Biochemist: Which surface of the target does the binder cover? The target is a ComF family protein from an uncultured Helicobacter species, possibly a single domain of it, and the binder is a nanobody.

Target sequence: MLKAMRCLVCENLSLKLLCQHCLDSLPLRPTSRVLECGLSVHSFFGLNDIAPIIHSKYHIFGSRILSRLSGHCARYFFAKVDIPAHTTAIGLDDLPRKHYAHTAIIVRAFCRASGGVLRPSYGTLIASNPISYAGKSLEFRQSNPRNFVYKPKIHKPDMGVILFDDIITSGLTLTQAYECLNAHNVRVLFAITLADAKF

Starting nanobody: QVQLVESGGGLVRPGGSLRLSCAASGSSFRIVLMGWYRQAPGKQRELVARISDFEVTDYADSVKGRFTISRDNAKNAVYLQMNSLKPEDTAVYYCNAKAVGRGRKDYWGQGTQVTVSS

The predicted pose of the binder on its target:
């Protein structure tokens, strides 16, 4: 028996680190906002509502929990939203800098839930300044831009790009990514984050 | 180049309604954001409402619940339904469009006067 297996949230016995009951009970709060640059951003949770799960992303098993959360958001999203076939998914700075790349896990989950409509493009948008904005002031973020580099595949995306990140705060990181892709004539449709820190 | 033509301004009594329209014409850029700004005499231009090409909206607090922005992507047109108008809404209303291609480009209309007065 897998007696060490318990749900991270409810602590009941579970074969999954985030059981289906707790996953289904998470307080979905779908929100949308438009950034000054013109980018639309869709989110699923307030940051504080999923803080235990977001914090767990630093644990060795955090990738599995993030994958389940992302899949849950993706199924909710694709039940309500149609996107053009052959749309490309690009995660912000999806290099594994420690244990795993958070945005690559999110991208994979959304692509799997799309039934093949959404295709991943890994390693395409990489921050040359690999600093973390977590816990930093807006002035710090403005003084320390991420300086994204677009590393195109052989062909540009045909039907456009959806950007992925885990959290939106000021929107500065997404704005920098959006402007980088626009400078290379890459059509960005909108962005998806799991959480919005404004809620 | 994108050219914006506004219409629908005018004089109305307090509590009345107006509908502003703005149509974009010209070169084919993708217009990702359209909206309305206003400028009253002696004041700075301020956002009233904006709408993305995915119909995500943003409203100034002073107009929430009274104004409704909408968009027709096929016509590249934006509309502002203004209800329950107040004298404080008196201003020149400017259409704005943000387009993308090689970088971000902002386009502005010439403005249309809205006057709310007894």
């Amino acid at each position: 028996m897998l007696k060490a297996m318990r749900c991270l949230v409810c602590e009941n016995l579970s074969l999954k680190l985030l059981c289906q009951h707790c996953l289904d009970s998470l307080p979905l709060r779908p929100t949308s906002r438009v950034l000054e640059c013109g980018l639309s951003v869709h989110s699923f949770f307030g940051l504080n509502d999923i803080a235990p799960i977001i914090h767990s992303k630093y644990h060795i098993f955090g990738s599995r929990i993030l994958s389940r959360l992302s899949g849950h958001c993706a199924r909710y999203f694709f039940a309500k939203v149609d996107i053009p076939a052959h749309t490309t998914a690009i995660g912000l700075d999806d290099l594994p800098r420690k244990h795993y790349a958070h945005t690559a896990i999110i991208v994979r989950a959304f692509c799997r839930a799309s039934g093949g409509v959404l295709r991943p493009s890994y390693g395409t948008l990489i921050a040359s300044n690999p600093i973390s904005y977590a816990g930093k002031s807006l002035e710090f973020r403005q003084s320390n831009p991420r300086n994204f580099v677009y590393k195109p595949k052989i062909h540009k995306p045909d039907m456009g790009v959806i950007l992925f990140d885990d959290i939106i705060t000021s929107g500065l990181t997404l704005t920098q990514a959006y402007e980088c892709l626009n400078a290379h004539n890459v059509r960005v449709l909108f962005a998806i984050t799991l959480a919005d820190a404004k809620f | 180049q994108v050219q914006l033509v506004e219409s629908g301004g005018g004089l109305v009594r307090p509590g009345g309604s107006l509908r502003l329209s703005c149509a974009a014409s010209g070169s084919s850029f993708r217009i990702v954001l359209m909206g309305w700004y206003r400028q009253a005499p002696g004041k700075q231009r301020e956002l009233v409402a904006r709408i993305s090409d995915f119909e995500v909206t943003d409203y100034a607090d002073s107009v929430k619940g009274r104004f409704t922005i909408s968009r027709d992507n096929a016509k590249n047109a934006v509309y502002l339904q203004m209800n329950s108008l107040k004298p404080e809404d008196t201003a020149v209303y400017y259409c704005n469009a943000k387009a993308v291609g090689r970088g971000r480009k902002d386009y502005w209309g010439q403005g249309t006067q809205v006057t709310v007065s007894s």

Structural biologist: It covers the target's strands around Val34, Ser40 and Phe190, the turn at Glu36 and Cys37, and the helix carrying Asn182 with the loop that follows. Nanobody numbering is sequential, not an antibody scheme. The structures and binding effects discussed here all come from computation, not measurement. Each design is compared with the parent, meaning the best design so far.

Biochemist: What happens with Arg30Lys in CDR1, Ser52Leu in CDR2 and Gly103Leu in CDR3?

Structural biologist: The modelled interaction gets much weaker, and the nanobody has no reliable placement. In the parent, Arg30 lies against the target's Arg187, despite their like charges, and hydrogen bonds to the backbone of Val188. Ser52 hydrogen bonds to the target's Ser40, which a leucine side chain cannot do. Gly103 has no lasting contact. Any of the mutations could be responsible.

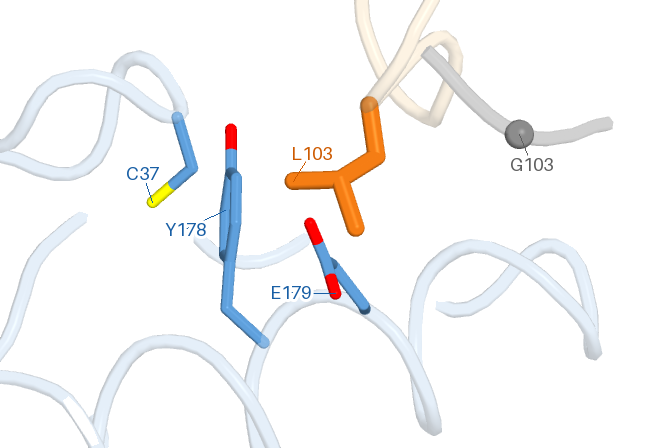
Gly103Leu overlaid on the parent's pose near Cys37, Tyr178 and Glu179, with the old residue gray, the new one orange and the target blue. The close-ups each come from a single predicted structure, whose polar contacts are dashed; some don't hold up in repeat predictions, and the text doesn't count them.

Biochemist: And Arg50Gln with Ser52Tyr, both in CDR2?

Structural biologist: Predicted binding is far weaker, with the pose uncertain. Arg50 forms a salt bridge with the target's Glu36, rests on Val34 and hydrogen bonds to its backbone. Glutamine lacks the charge, and tyrosine may be too bulky for Ser52's place beside the target's Ser40.

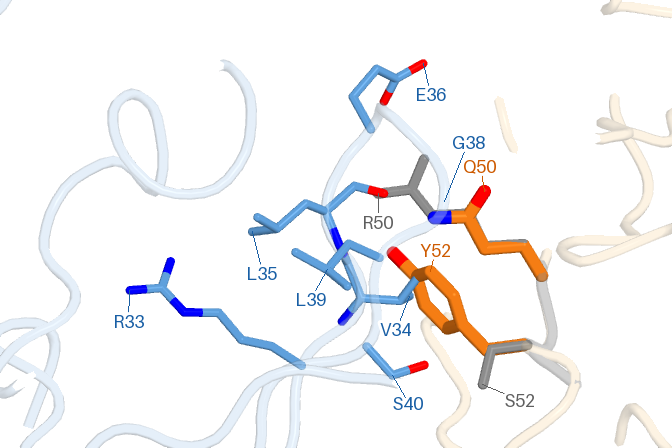
Arg50Gln and Ser52Tyr overlaid on the parent's pose near Val34, Glu36 and Ser40.

Biochemist: How about Leu33Ile in CDR1, Arg50Ser, and Lys98Arg in CDR3?

Structural biologist: These weaken the modelled interaction greatly and leave no dependable pose. Leu33 sits against the target's Val34 and Gly38, where isoleucine's earlier branch might fit differently. Lys98 only grazes Glu36. Its replacement keeps a positive charge nearby, but evidently cannot rescue a design lacking Arg50.

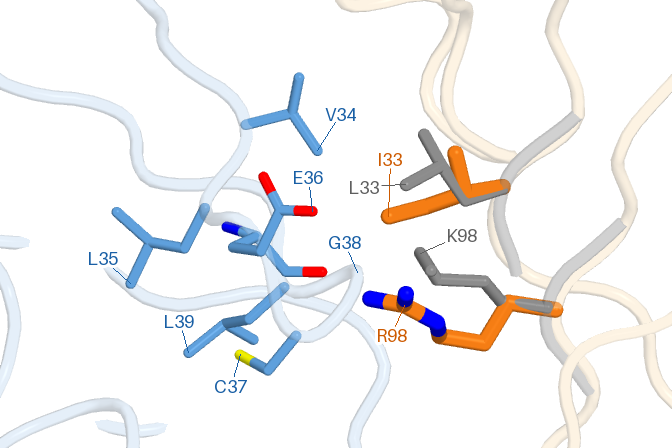
Leu33Ile and Lys98Arg overlaid on the parent's pose near Val34, Glu36 and Gly38.

Biochemist: What does Val100Ser do in CDR3?

Structural biologist: The computed interaction gets weaker, and the placement becomes doubtful. Val100 rests against Asn182 on the target's helix. Serine is smaller and polar, so it probably covers that surface less well, even though the partner is itself polar.

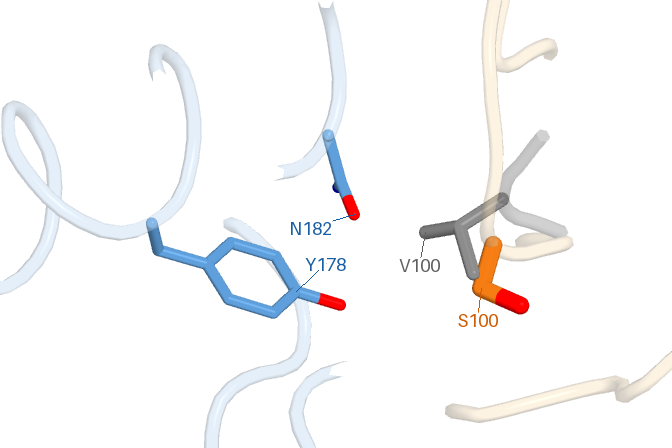
Val100Ser beside the target's Tyr178 and Asn182.

Biochemist: And Arg50Ser alone?

Structural biologist: That is enough to make predicted binding much weaker, again without a settled pose. Serine is short and uncharged, so it can neither form the salt bridge to the target's Glu36 nor cover Val34 as arginine does. This suggests Arg50 is an anchor, and its loss could account for both earlier designs that replace it.

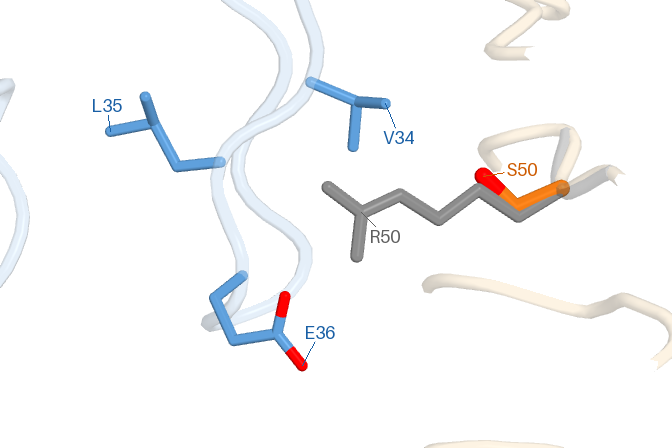
Arg50Ser overlaid on the parent's pose near Val34, Leu35 and Glu36.

Biochemist: What about Gly101Arg with Arg104Met in CDR3?

Structural biologist: The modelled interaction weakens, with no trustworthy pose. Gly101 brushes the target's Asn182 and Asn185, while Arg104 leans on Cys37. A long side chain at 101 might crowd the helix end or restrict the loop, but its effect cannot be separated from the methionine's.

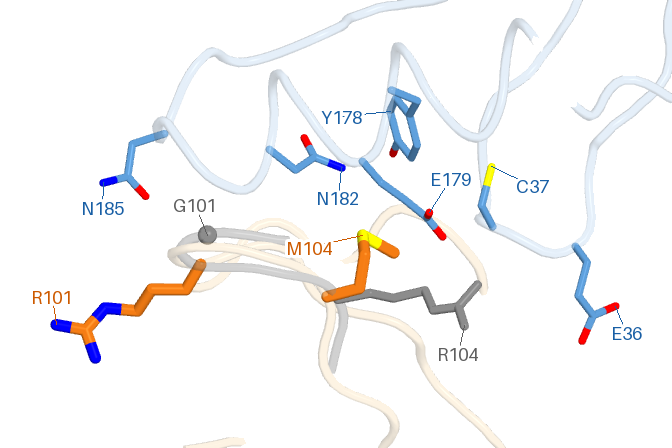
Gly101Arg and Arg104Met near the target's Cys37, Asn182 and Asn185.

Biochemist: Take Asp58Gly in CDR2, with Gly101Tyr and Arg102Phe.

Structural biologist: Here the predicted interaction is much weaker and the binding position unresolved. The original contacts are all light: Asp58 with the target's Val34, Gly101 with Asn182 and Asn185, and Arg102 with Asn185. Aromatic rings may suit that polar patch poorly, or the new glycine may loosen CDR2.

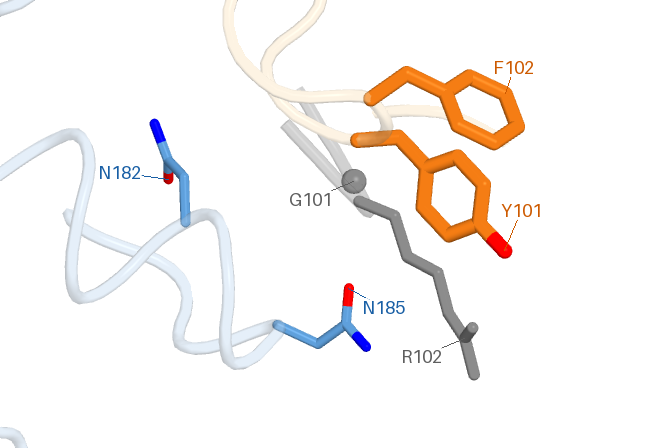
Gly101Tyr and Arg102Phe overlaid on the parent's pose near Asn182 and Asn185.

Biochemist: What comes of Phe54Val in CDR2?

Structural biologist: The modelled interaction gets stronger, and this design becomes the parent. Phe54 presses on the target's Leu189 and Phe190, whereas valine only skims them, along with Ser40 and His42. Less contact does not obviously explain a gain; perhaps the ring is too large for the loop to settle comfortably. In this new parent, Arg104 also has no consistent contact with the target.

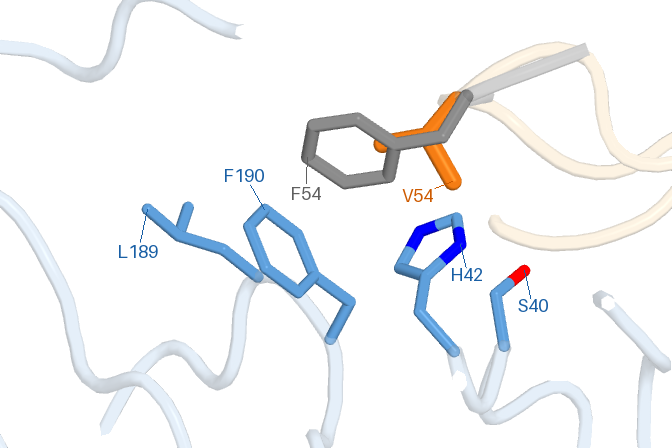
Phe54Val beside the target's Ser40, His42, Leu189 and Phe190.

Biochemist: How does Val100Ile with Arg104Leu fare?

Structural biologist: Predicted binding becomes far weaker, and no pose is convincing. Arg104 has no steady contact to lose, while Val100 sits on the target's Asn182. That makes position 100 the more obvious suspect, although this pair cannot establish it.

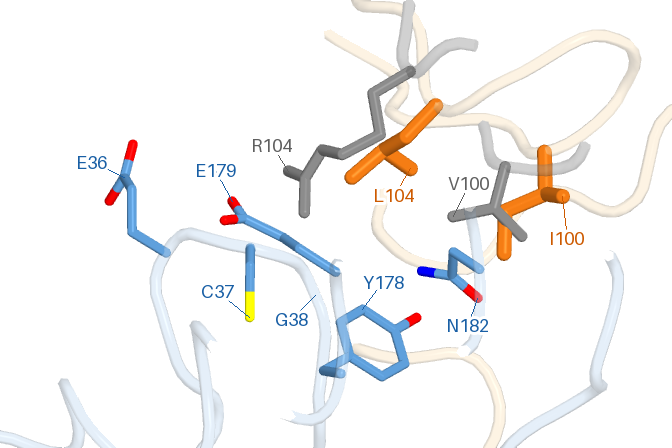
Val100Ile and Arg104Leu near the target's Cys37, Tyr178 and Asn182.

Biochemist: And Val100Ile with Phe29Tyr in CDR1?

Structural biologist: The computed interaction is weaker. Isoleucine keeps the contact with the target's Asn182 and reaches Tyr178 too, while residue 29 makes no lasting contact in either form. These contacts do not account for the loss.

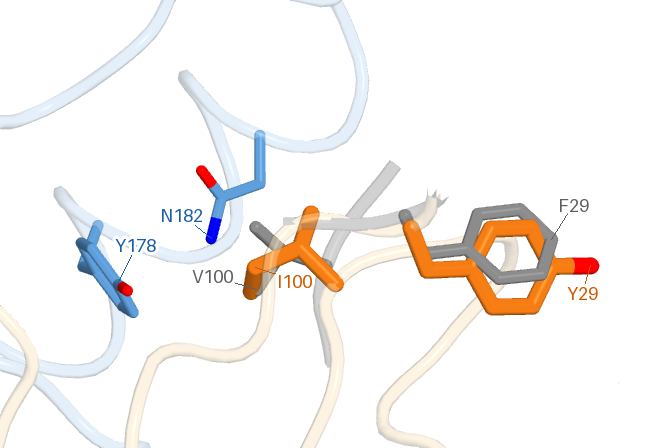
Phe29Tyr and Val100Ile, with the target's Tyr178 and Asn182.

Biochemist: What about Asp58Met?

Structural biologist: It makes the modelled interaction much weaker and the placement unreliable. Asp58 has only a glancing contact with the target's Val34, so the size of the loss is hard to explain from that. Its charge or short side chain may help organize CDR2, which would also fit the design containing Asp58Gly.

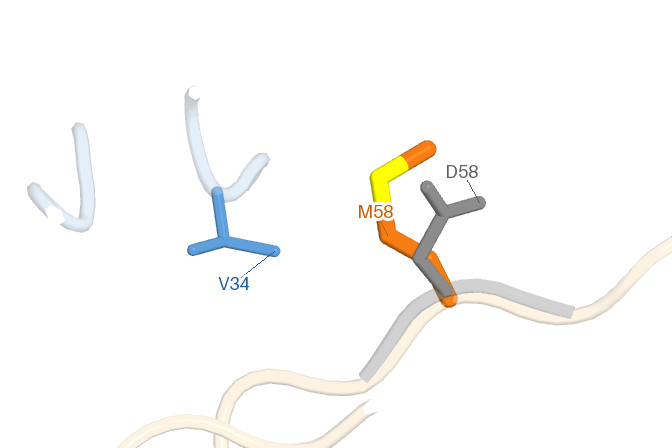
Asp58Met overlaid on the parent's pose near Val34.

Biochemist: Suppose Glu55Leu in CDR2 is paired with Arg104Leu.

Structural biologist: The predicted interaction gets weaker. Leu104 gains contact with the target's Cys37, a reasonable nonpolar partner, and residue 55 has no steady partner before or after. Swapping an apparently exposed charge for leucine at 55 may carry a cost, but the contacts leave the cause open.

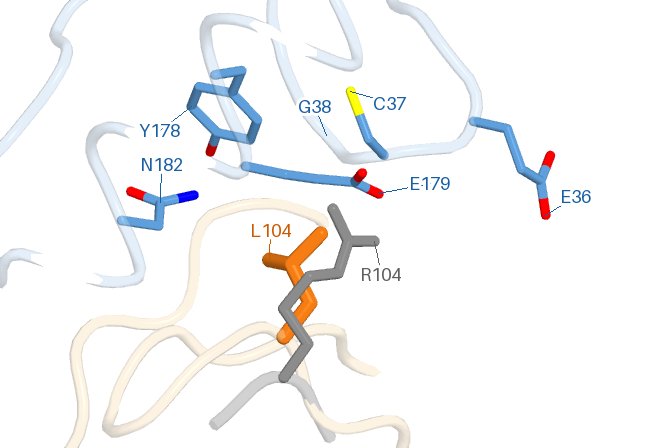
Arg104Leu near the target's Glu36, Cys37 and Gly38.

Biochemist: What does Val100Ile do by itself?

Structural biologist: Modelled binding is much weaker, even though isoleucine touches the target's Tyr178 as well as Asn182. The extra carbon may shift how CDR3 sits against the helix. The loss is milder when Phe29Tyr is present, for no visible reason at the interface.

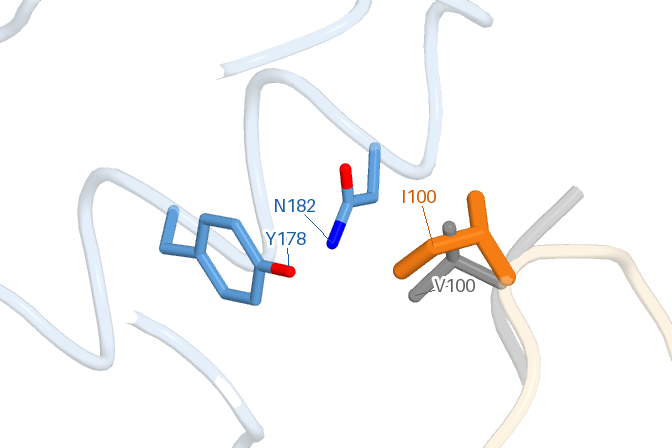
Val100Ile beside the target's Tyr178 and Asn182.

Biochemist: And Val100Ile with Lys105Tyr, also in CDR3?

Structural biologist: Again the computed interaction is far weaker, this time with an uncertain pose. Lys105 has no regular contact in the parent. Since replacing the valine beside the target's Asn182 causes a large loss unaided, this says little about the tyrosine.

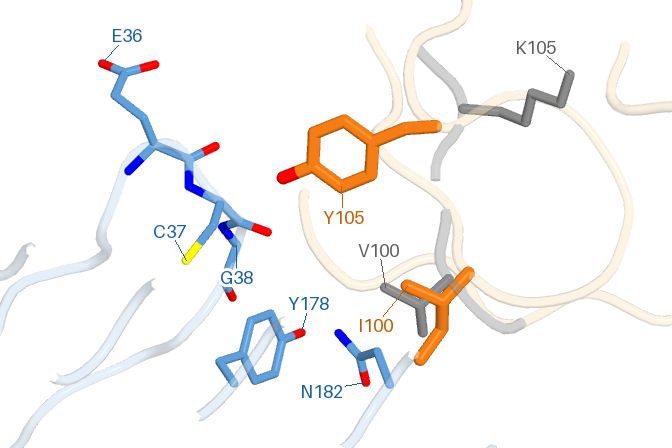
Val100Ile and Lys105Tyr overlaid on the parent's pose near Glu36, Cys37 and Asn182.

Biochemist: How about Gly103Arg, Arg104Leu and Lys105Tyr together?

Structural biologist: The modelled interaction gets stronger, so all three pass into the new parent. Leu104 settles against the target's Cys37, where Arg104 had no steady hold. Residues 103 and 105 lack lasting contacts before and after. The nonpolar contact plausibly helps, but it also appears in the design with Glu55Leu, so the credit belongs to the set.

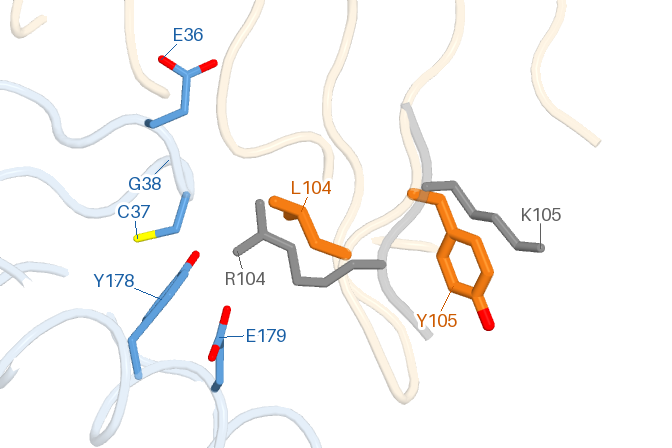
Arg104Leu and Lys105Tyr near the target's Glu36, Cys37 and Tyr178.

Biochemist: What does Val100Ile do on this parent?

Structural biologist: It weakens predicted binding sharply, and the pose is no longer dependable. Valine still rests on the target's Asn182 in the parent, and the remodelled CDR3 appears no more tolerant of isoleucine alone.

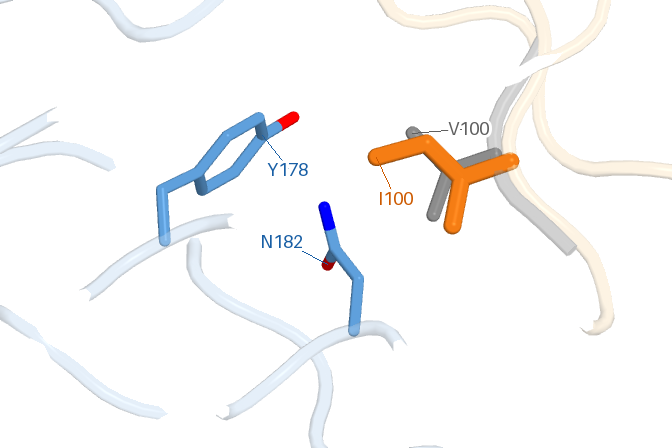
Val100Ile overlaid on the parent's pose near Tyr178 and Asn182.

Biochemist: And Phe29Tyr, Val100Ile and Gly101Asn combined?

Structural biologist: The modelled interaction is essentially unchanged, and the parent stays. Ile100 contacts the target's Asn182 as valine does. Asn101 gives up glycine's faint contacts with Asn182 and Asn185, and Tyr29 has no steady partner. One or both added mutations offset the isoleucine's cost, perhaps through loop shape, so that cost depends on context.

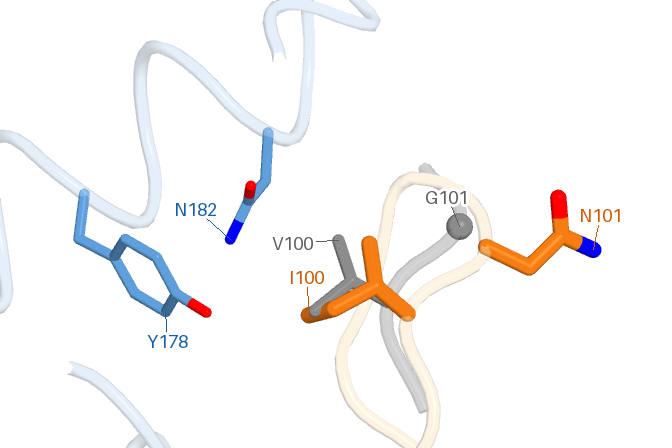
Val100Ile and Gly101Asn, with the target's Tyr178 and Asn182.

Biochemist: What happens with Val54Gln and Gly101Asn?

Structural biologist: The predicted interaction grows stronger, and both mutations are kept. Val54 only skims the target's Ser40, Leu189 and Phe190. Glutamine lies against Ser40 and Phe190 and hydrogen bonds to the backbone of Leu189, so its flexible, polar-tipped chain seems to suit this mixed surface.

Asn101 has no steady contact, but neighboring Arg102 now rests on the target's Asn185 and makes a backbone-to-backbone hydrogen bond with Ala183. Ser52 gains contact with the target's Val34, while Arg50 loses its hydrogen bond to that residue. Either mutation, or both, could drive the gain.

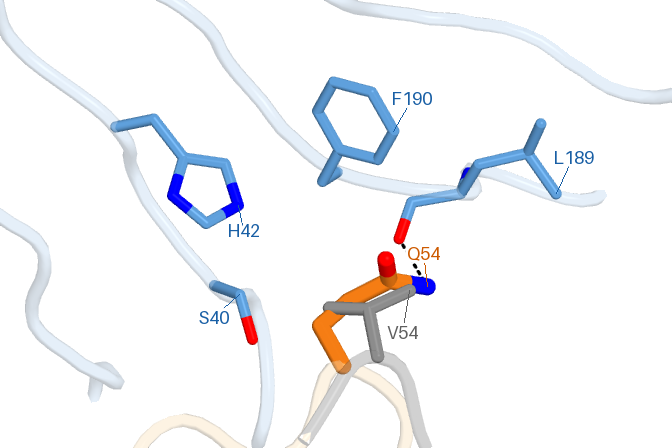
Val54Gln beside the target's Ser40, His42, Leu189 and Phe190.

Biochemist: Which design is best overall?

Structural biologist: That one, carrying Phe54Gln, Gly101Asn, Gly103Arg, Arg104Leu and Lys105Tyr relative to the start. Its modelled interaction is much stronger than the starting nanobody's, and its interface is predicted with confidence.

Final nanobody: QVQLVESGGGLVRPGGSLRLSCAASGSSFRIVLMGWYRQAPGKQRELVARISDQEVTDYADSVKGRFTISRDNAKNAVYLQMNSLKPEDTAVYYCNAKAVNRRLYDYWGQGTQVTVSS

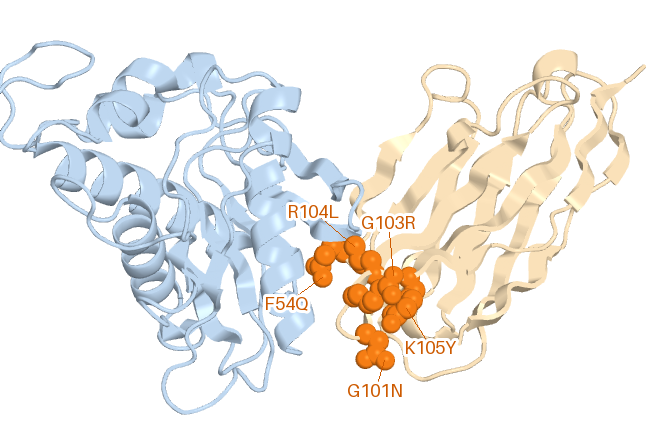
The final complex, with the target pale blue, the nanobody pale orange and side chains that differ from the start as orange spheres.

Biochemist: So what does this target want from a binder?

Structural biologist: The predictions favor a long, positive side chain at binder position 50, with arginine pairing with the target's Glu36. Around it, the binder's Leu33 and Val56 supply nonpolar cover for Val34 and its neighbors, small polar Ser52 bonds to Ser40, and Arg30 bonds to the backbone of Val188. Those supporting roles rest mainly on the modelled contacts, since none is tested alone. At binder position 54, valine is preferred to phenylalanine, and the best design uses glutamine to combine packing with a hydrogen bond to the target's backbone.

In CDR3, the predictions favor compact valine at 100 against the target's Asn182. The best design also places Arg102 at the helix end by Ala183 and Asn185, and nonpolar Leu104 on Cys37.

They argue against removing Arg50, replacing Asp58, or putting serine or isoleucine at 100, although isoleucine is tolerated in one combination. Large side chains at 52 and 101 also appear only in designs predicted to bind more weakly, though always alongside other mutations.